# Tuning a minibinder against a surface-adhesin E family protein

Our starting design is a 91-residue helical minibinder. It lies against a surface-adhesin E family protein from Chryseobacterium, possibly just one domain of it.

Target sequence: MKKPLLILILFPTSFFAQSEWKFVGADSEDARYYIKDTSKKSYSEDITFWVKIDDADKVVKTKKGRITKKGTSTKQFWKANCNEKTIEIISITKYSSTGKVLWSDSFPSLPKPVVPDSIGEAVFYEGCTYISN

Starting design: VSEEKEALERALEYLEEFEEVADDEEIDLKELARKAYDELKAYASEFSELLEKLEKILSSEDPEEVKRKFRKFRGLVDYYYYKRKIFSAKQ

Predicted complex (target, then binder):
């Protein structure tokens, strides 16, 4: 016997559709940006979402010569205001190329305006467009 | 503008040496911190917080305090680095 309440619980299927990392774009250094779990609480004007940034491999000089340093990844928790067009980076966790946590911290920062034609703008609109759908 | 981001990137490269030579006990964290300081000092108005933290590392005479501060500072530099990427227009 199925209840209408089970159907209402299934209406947040948009959360299930965002359960995977969605590619947003790359910056000029070929770092790749992904978004996940966009959410808005009814009592807040802000939305929140996770951003994964995968850095490209790079060649670095060391005391032992040139080596290829495998790209690291970060997962960042962002807060955005779609009306004011601001982003605040709440926390960052950095991972080695093998998935080990290198460090994790939270940053008390002020919201910053989205810059036109930035990768931050692309991620911002992806989050804000998802919520308004 | 782009020169400030490049200075931050060069400072990051010095700080990342710590992660690449974890088995090398001869790595001089204060020398890496000094090199990072030298890259950022020309942009003091932009990086005043980073420079202040670096000064505290450079003035410490306790090796364990230096290591602890260096690790914490490394995360703060990454935070500045990602802010520059996220809030900069593409060039």
């Amino acid at each position: 016997m199925k209840k209408p309440l089970l159907i209402l619980i299934l209406f947040p299927t948009s959360f299930f559709a965002q359960s995977e990392w969605k590619f947003v774009g790359a910056d000029s250094e070929d770092a790749r940006y992904y978004i996940k779990d966009t959410s808005k609480k009814s009592y807040s004007e802000d939305i929140t979402f996770w951003v994964k940034i995968d850095d490209a491999d790079k060649v670095v000089k060391t005391k032992k010569g040139r080596i290829t340093k495998k790209g690291t990844s970060t997962k960042q928790f962002w807060k955005a205001n779609c009306n004011e067009k601001t982003i605040e980076i709440i926390s960052i966790t950095k991972y080695s190329s093998t998935g080990k946590v290198l460090w994790s911290d939270s940053f008390p920062s002020l919201p910053k305006p989205v810059v036109p034609d930035s990768i931050g703008e692309a991620v911002f609109y992806e989050g804000c467009t998802y919520i308004s759908n | 503008v782009s020169e400030e981001k490049e200075a931050l990137e060069r400072a990051l490269e010095y700080l990342e040496e710590f992660e690449e030579v974890a088995d090398d006990e001869e790595i001089d964290l204060k020398e890496l911190a000094r090199k990072a300081y030298d890259e950022l000092k020309a942009y003091a108005s932009e990086f005043s917080e980073l420079l202040e933290k670096l000064e505290k590392i450079l003035s410490s005479e306790d090796p364990e305090e230096v290591k602890r501060k260096f690790r914490k500072f490394r995360g703060l530099v990454d935070y500045y680095y990602y802010k520059r990427k996220i809030f900069s227009a593409k060039q």

The binder's first helix presents charged side chains to the target's E29, K58 and K69. Its fourth helix rests across the target's strands, mixing nonpolar contacts with salt bridges, and its tail meets the target backbone. All structures and outcomes here are computed, and none has been tested by experiment.

Each trial places replacements in the running best, initially the starting design, and only an improvement is carried forward.

## 1. A89→P

Does predicted binding rise after A89→P? No, it stays flat. In the binder's tail, alanine only grazes target residues V115 to S118, while proline's ring rests against V115. The binder's E20 also stops leaning on target K69, and the exchange brings no net benefit.

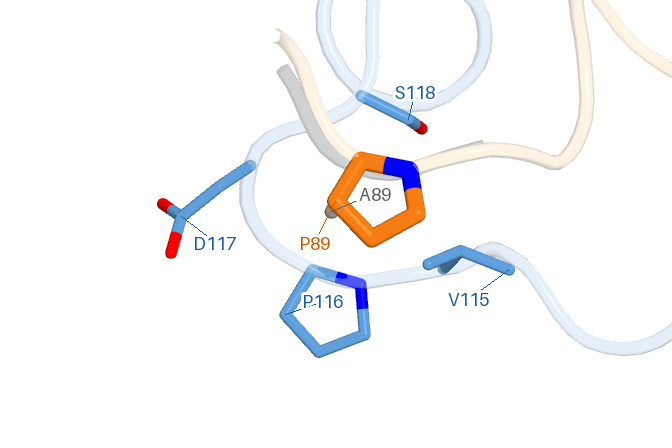
A89→P beside target V115, P116, D117 and S118, with the old side chain gray, the new one orange and target residues blue. Each close-up shows one of several predicted models, with close polar atoms joined by dashes; the text goes by what most predictions agree on, which may be fewer bonds.

## 2. E20→Q

Should we consider E20→Q a downgrade? No, it is modelled as a lateral move. This first-helix glutamate lies along target K69 and forms a salt bridge with it. Neutral glutamine merely brushes the lysine, which suggests that the bridge contributes little.

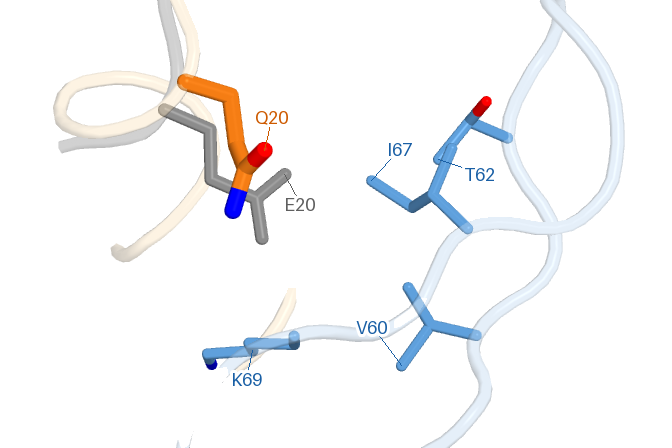
E20→Q with target V60, T62, I67 and K69.

## 3. K90→P

Is K90→P positive, negative or null for predicted affinity? Null, most likely. The tail lysine hydrogen-bonds to the backbone of target A26 and pairs backbone to backbone with D117. Proline, which has no amide hydrogen to donate, loses these bonds but nestles against D117. Binder E20 also picks up target I67, so the gains may offset the losses.

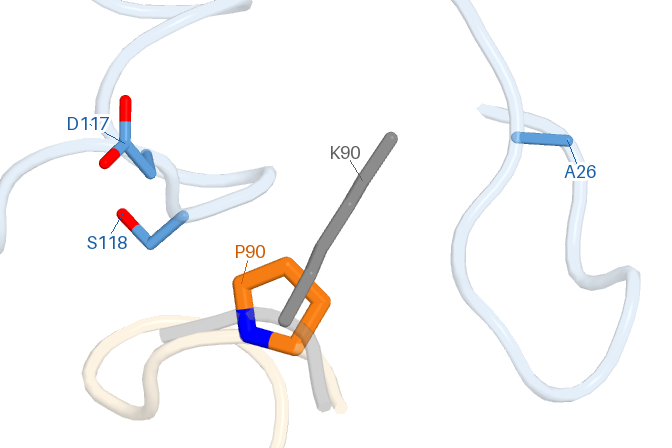
K90→P with target A26, D117 and S118.

## 4. K72→L, Y79→L and Y81→D

Is binding expected to rise with K72→L, Y79→L and Y81→D together in the fourth helix? No, it falls. L72 gives up the salt bridge to target D105. L79 keeps target F107 but loses the tyrosine's contacts with I89 and I92, and binder L76 leaves F107. D81 brings a negative charge near target E29, which the tyrosine only skimmed. Thinner nonpolar contact and charge repulsion are both plausible causes, and we cannot separate them.

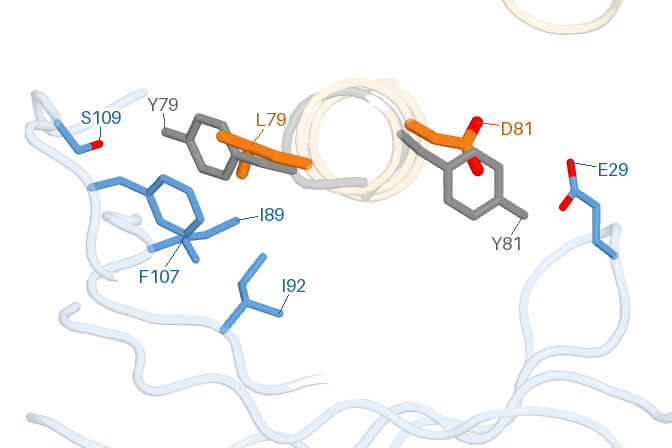
Y79→L and Y81→D with target E29, I89, I92, F107 and S109.

## 5. E19→H

Is E19→H a step down from the running best? No, the prediction is essentially level. The first helix loses a salt bridge to target K69, and histidine makes only glancing contact with target L102. Binder R74 also moves away from the like charge of target K94. This bridge, too, seems dispensable.

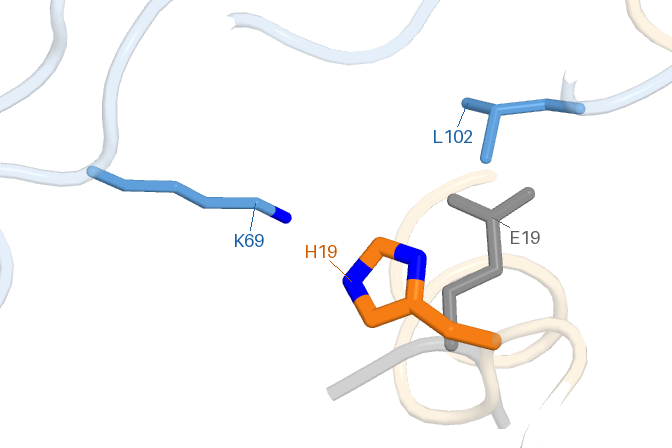
E19→H with target K69 and L102.

## 6. E19→W

How should we rate E19→W for predicted affinity? Probably null. The large indole trades the bridge to target K69 for real nonpolar contact with L102. Meanwhile the binder's E16, E20 and L76 lose contacts with target K58, K69 and F107 respectively, perhaps cancelling any gain.

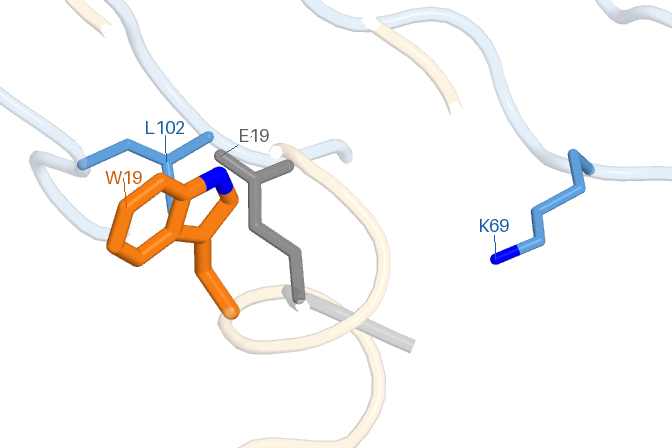
E19→W with target K69 and L102.

## 7. K85→Y

Does modelled binding rise after K85→Y? No, it falls sharply. Near the end of the fourth helix, lysine forms salt bridges with target D27 and E29, whereas tyrosine finds no lasting partner. The binder shifts, gaining contacts with target W103 and K112 while losing others with K58, K69 and F107. We can infer that a positive charge in this acidic patch helps hold the binder in place.

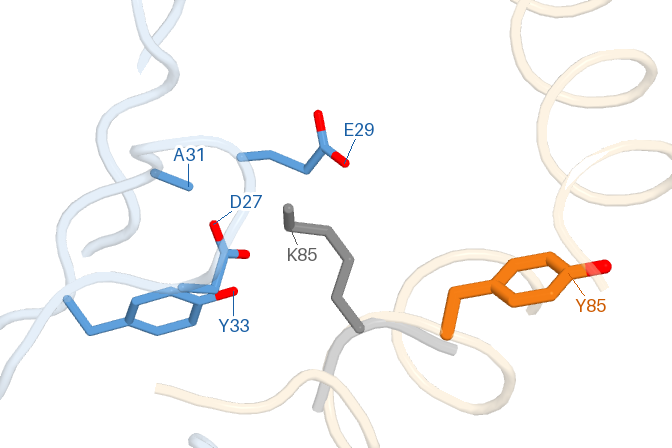
K85→Y with target D27, E29, A31 and Y33.

## 8. A89→R

Would A89→R count as a downgrade? No, it is a sideways move in the prediction. Like alanine, arginine only skims target V115 to S118, forming no salt bridge with D117. Binder E20 and Y79 ease away from target K69 and I92 without evident cost. A nearby opposite charge does not guarantee a pairing.

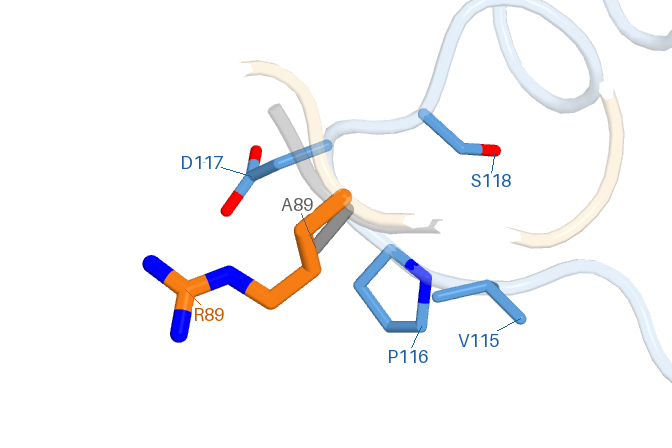
A89→R with target V115, P116, D117 and S118.

## 9. Y82→P

Is Y82→P positive, negative or null for computed affinity? Strongly negative, most likely. This fourth-helix tyrosine lays its ring against target I53 and T74 and hydrogen-bonds to D55. With proline, the binder cannot be placed reliably on the target. Proline removes both ring and hydroxyl and tends to break helices, so lost contacts, a distorted backbone or both could be responsible.

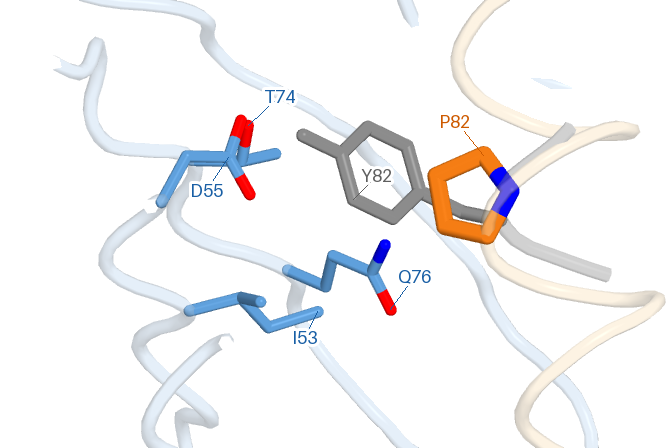
Y82→P with target I53, D55, T74 and Q76.

## 10. E9→N, E20→Y and I86→N

Do E9→N, E20→Y and I86→N together raise predicted binding? No, they lower it. In the first helix, N9 removes a like charge near target E29, and Y20 rests on K69 without a salt bridge. In the fourth, N86 retains contact with target W78 and the backbone bond to G120, adding a hydrogen bond to Y33. However, binder L76 loses target F107, and binder F87 loses K112 and P113. That loosening may explain the decline, though we cannot assign it to one replacement.

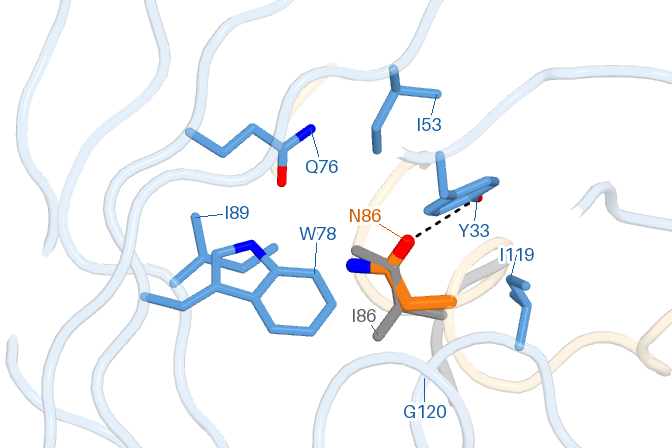
I86→N with target Y33, I53, Q76, W78, I89, I119 and G120.

## 11. I86→T

Should I86→T be considered a downgrade? No, the modelled result is about the same. Threonine, branched like isoleucine, still sits against target W78 and preserves the backbone hydrogen bond with G120. This position apparently tolerates a smaller, partly polar side chain.

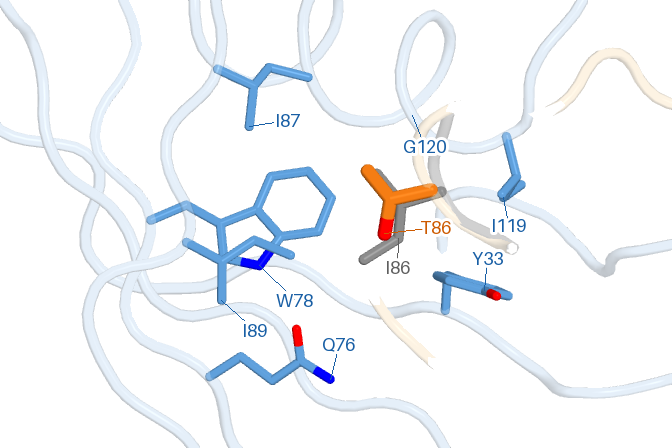
I86→T with target Y33, Q76, W78, I87, I89, I119 and G120.

## 12. D78→E

What do we expect D78→E to do to affinity? Most likely nothing. Both acids, projecting from the fourth helix, lie against target K94 and W103 and form a salt bridge with K94. The longer glutamate loses the hydrogen bond to W103, while binder E16 and E20 loosen from target K58 and K69. Keeping the charge and the fit may be enough.

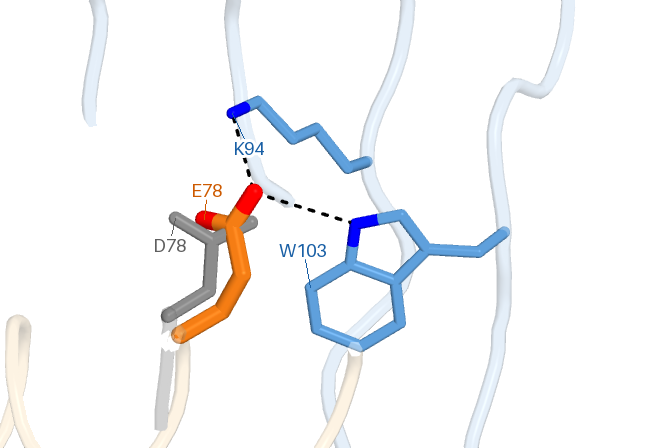
D78→E with target K94 and W103.

## 13. E19→Y

Does predicted binding rise after E19→Y? No, it holds steady. Tyrosine abandons the bridge to target K69 and just brushes W103. Binder K72 and L76 also lose target D105 and F107. Since histidine, tryptophan and tyrosine all perform like glutamate, position 19 seems permissive.

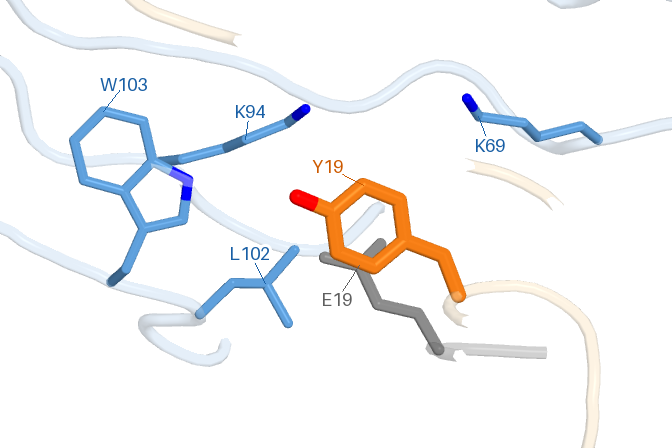
E19→Y with target K69, K94, L102 and W103.

## 14. E13→D

Is E13→D a downgrade? No, it is a predicted upgrade, and it becomes the running best. The first-helix glutamate has no consistent partner, but aspartate forms a salt bridge with target K58, replacing the one from binder E16. Binder E20 stops leaning on target K69, and binder R74 moves away from the like-charged K94. Perhaps the shorter, less flexible acid holds K58 in a better geometry.

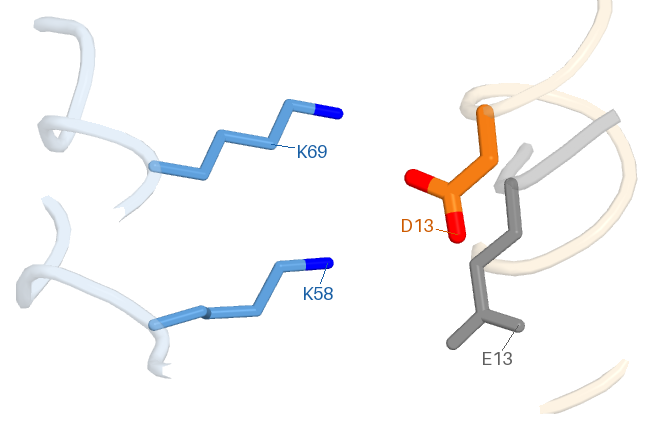
E13→D with target K58 and K69.

## 15. K72→N, Y79→H and K85→N

Are K72→N, Y79→H and K85→N together positive, negative or null for predicted affinity? Very negative, most likely. All lie in the fourth helix. N72 loses the bridge to target D105, and H79 keeps F107 while exchanging I89 for I92. N85 only grazes the target's D27 and E29, losing its salt bridges, and binder K83 approaches the like charge of target K112. Trial 7 makes the loss of K85 our leading suspect, although it is not isolated here.

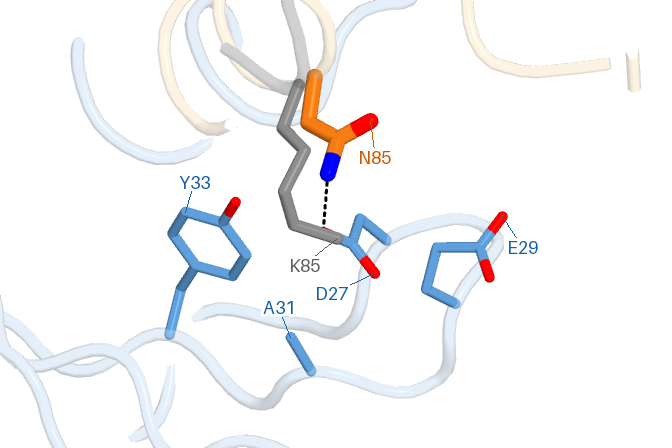
K85→N with target D27, E29, A31 and Y33.

## 16. E9→R

Is binding expected to rise after E9→R? Yes, it rises, and R9 joins D13 in the running best. Reversing this first-helix charge removes a likely repulsion from target E29. Yet arginine lands near the positive target K58, and binder E6 now approaches E29. The contacts therefore do not readily explain the gain.

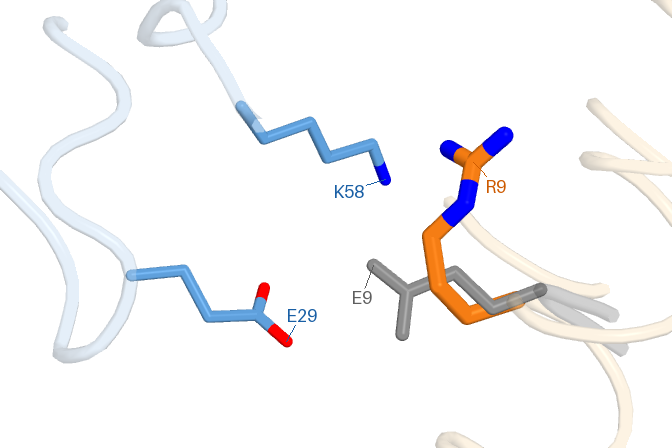
E9→R with target E29 and K58.

## 17. E20→D, R74→Q and Y79→F

Do E20→D, R74→Q and Y79→F amount to a downgrade? No, they make a lateral move in the prediction. D20 keeps the bridge to target K69, and binder E16 regains K58. In the fourth helix, Q74 loses arginine's hydrogen bond to the backbone of target L102. F79 loses the one tyrosine makes to target S109 in the running best, but still covers I89 and F107. The ring seems to matter more than its hydroxyl.

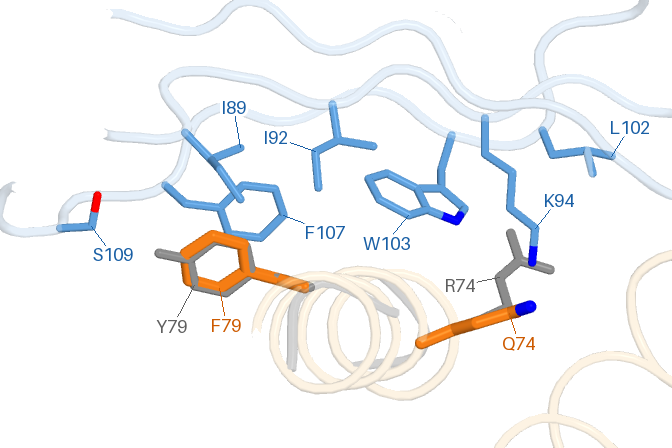
Y79→F and R74→Q with target I89, I92, K94, L102, W103, F107 and S109.

## 18. R74→I, G75→M and A89→N

How do R74→I, G75→M and A89→N rate for modelled affinity? Null, most likely. I74 loses the bond to target L102, while neighboring M75 settles against W103 and D105, where glycine offers little contact. In the tail, N89 only skims target V115 to S118, as alanine does. Binder K72 loses its bridge to D105, and binder E6 leaves E29. Gains and losses may balance.

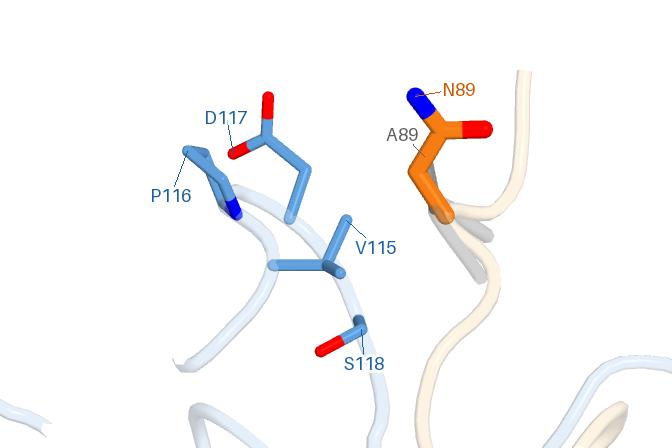
A89→N with target V115, P116, D117 and S118.

## 19. G75→P, F87→Q and K90→P

Does predicted binding rise with G75→P, F87→Q and K90→P? Yes, it rises, and all are carried forward. P75 fits against target W103, D105 and F107, a surface glycine hardly reaches. At the helix end, Q87 meets target V115 in place of phenylalanine's partners I87 and K112. P90 trades the backbone bond with target D117 for contact with I119, keeping S118.

Binder S88 and A89 gain backbone hydrogen bonds with target I119 and S28, and binder Y82 reaches target I92. Binder K72 loses its bridge to D105, and binder D78 lies less closely against K94. A better-seated helix and tail could explain the gain. K90→P alone is neutral in trial 3, on an earlier design, and no single replacement can take the credit.

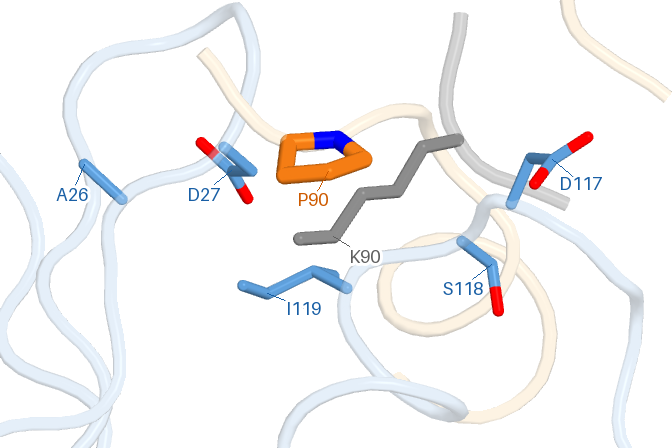
K90→P with target A26, D27, D117, S118 and I119, with the old binder laid onto the new pose.

## What this target wants

The overall best carries E9→R, E13→D, G75→P, F87→Q and K90→P. It is predicted to bind far better than the start, with a confidently modelled interface.

Final design: VSEEKEALRRALDYLEEFEEVADDEEIDLKELARKAYDELKAYASEFSELLEKLEKILSSEDPEEVKRKFRKFRPLVDYYYYKRKIQSAPQ

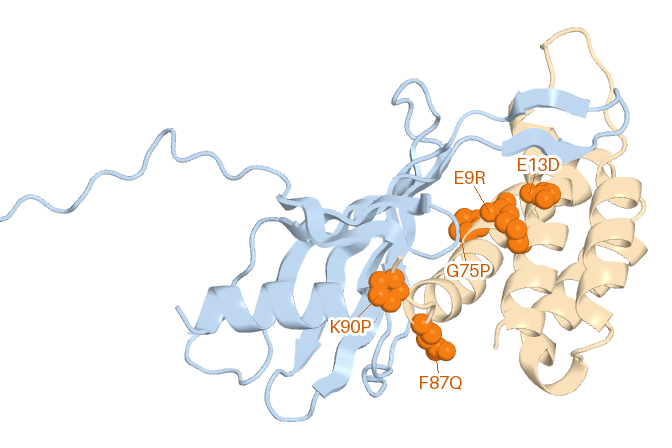
The whole final complex, with the target pale blue, the binder pale orange and side chains that differ from the start as orange spheres.

The predictions favor an interface carried by the binder's fourth helix, with lysine at 85 for target D27 and E29, and tyrosine at 82 for I53, T74, I92 and D55. Position 79 appears to suit tyrosine or phenylalanine against target I89 and F107. Either acid serves at 78 beside target K94, and isoleucine or threonine at 86 against W78. Binder P75, Q87 and P90 are favored as a set, with the tail bonding to the target backbone.

In the first helix, the predictions favor aspartate at 13 for target K58 and, for less clear reasons, arginine at 9. Binder positions 19, 20 and 89 tolerate varied side chains without benefit.

Above all, the predictions argue against removing the binder's charge at 85 or placing proline at 82. More tentatively, since these come only in combinations, avoid leucine or histidine at 79, asparagine at 86, and an acid at 81 facing target E29.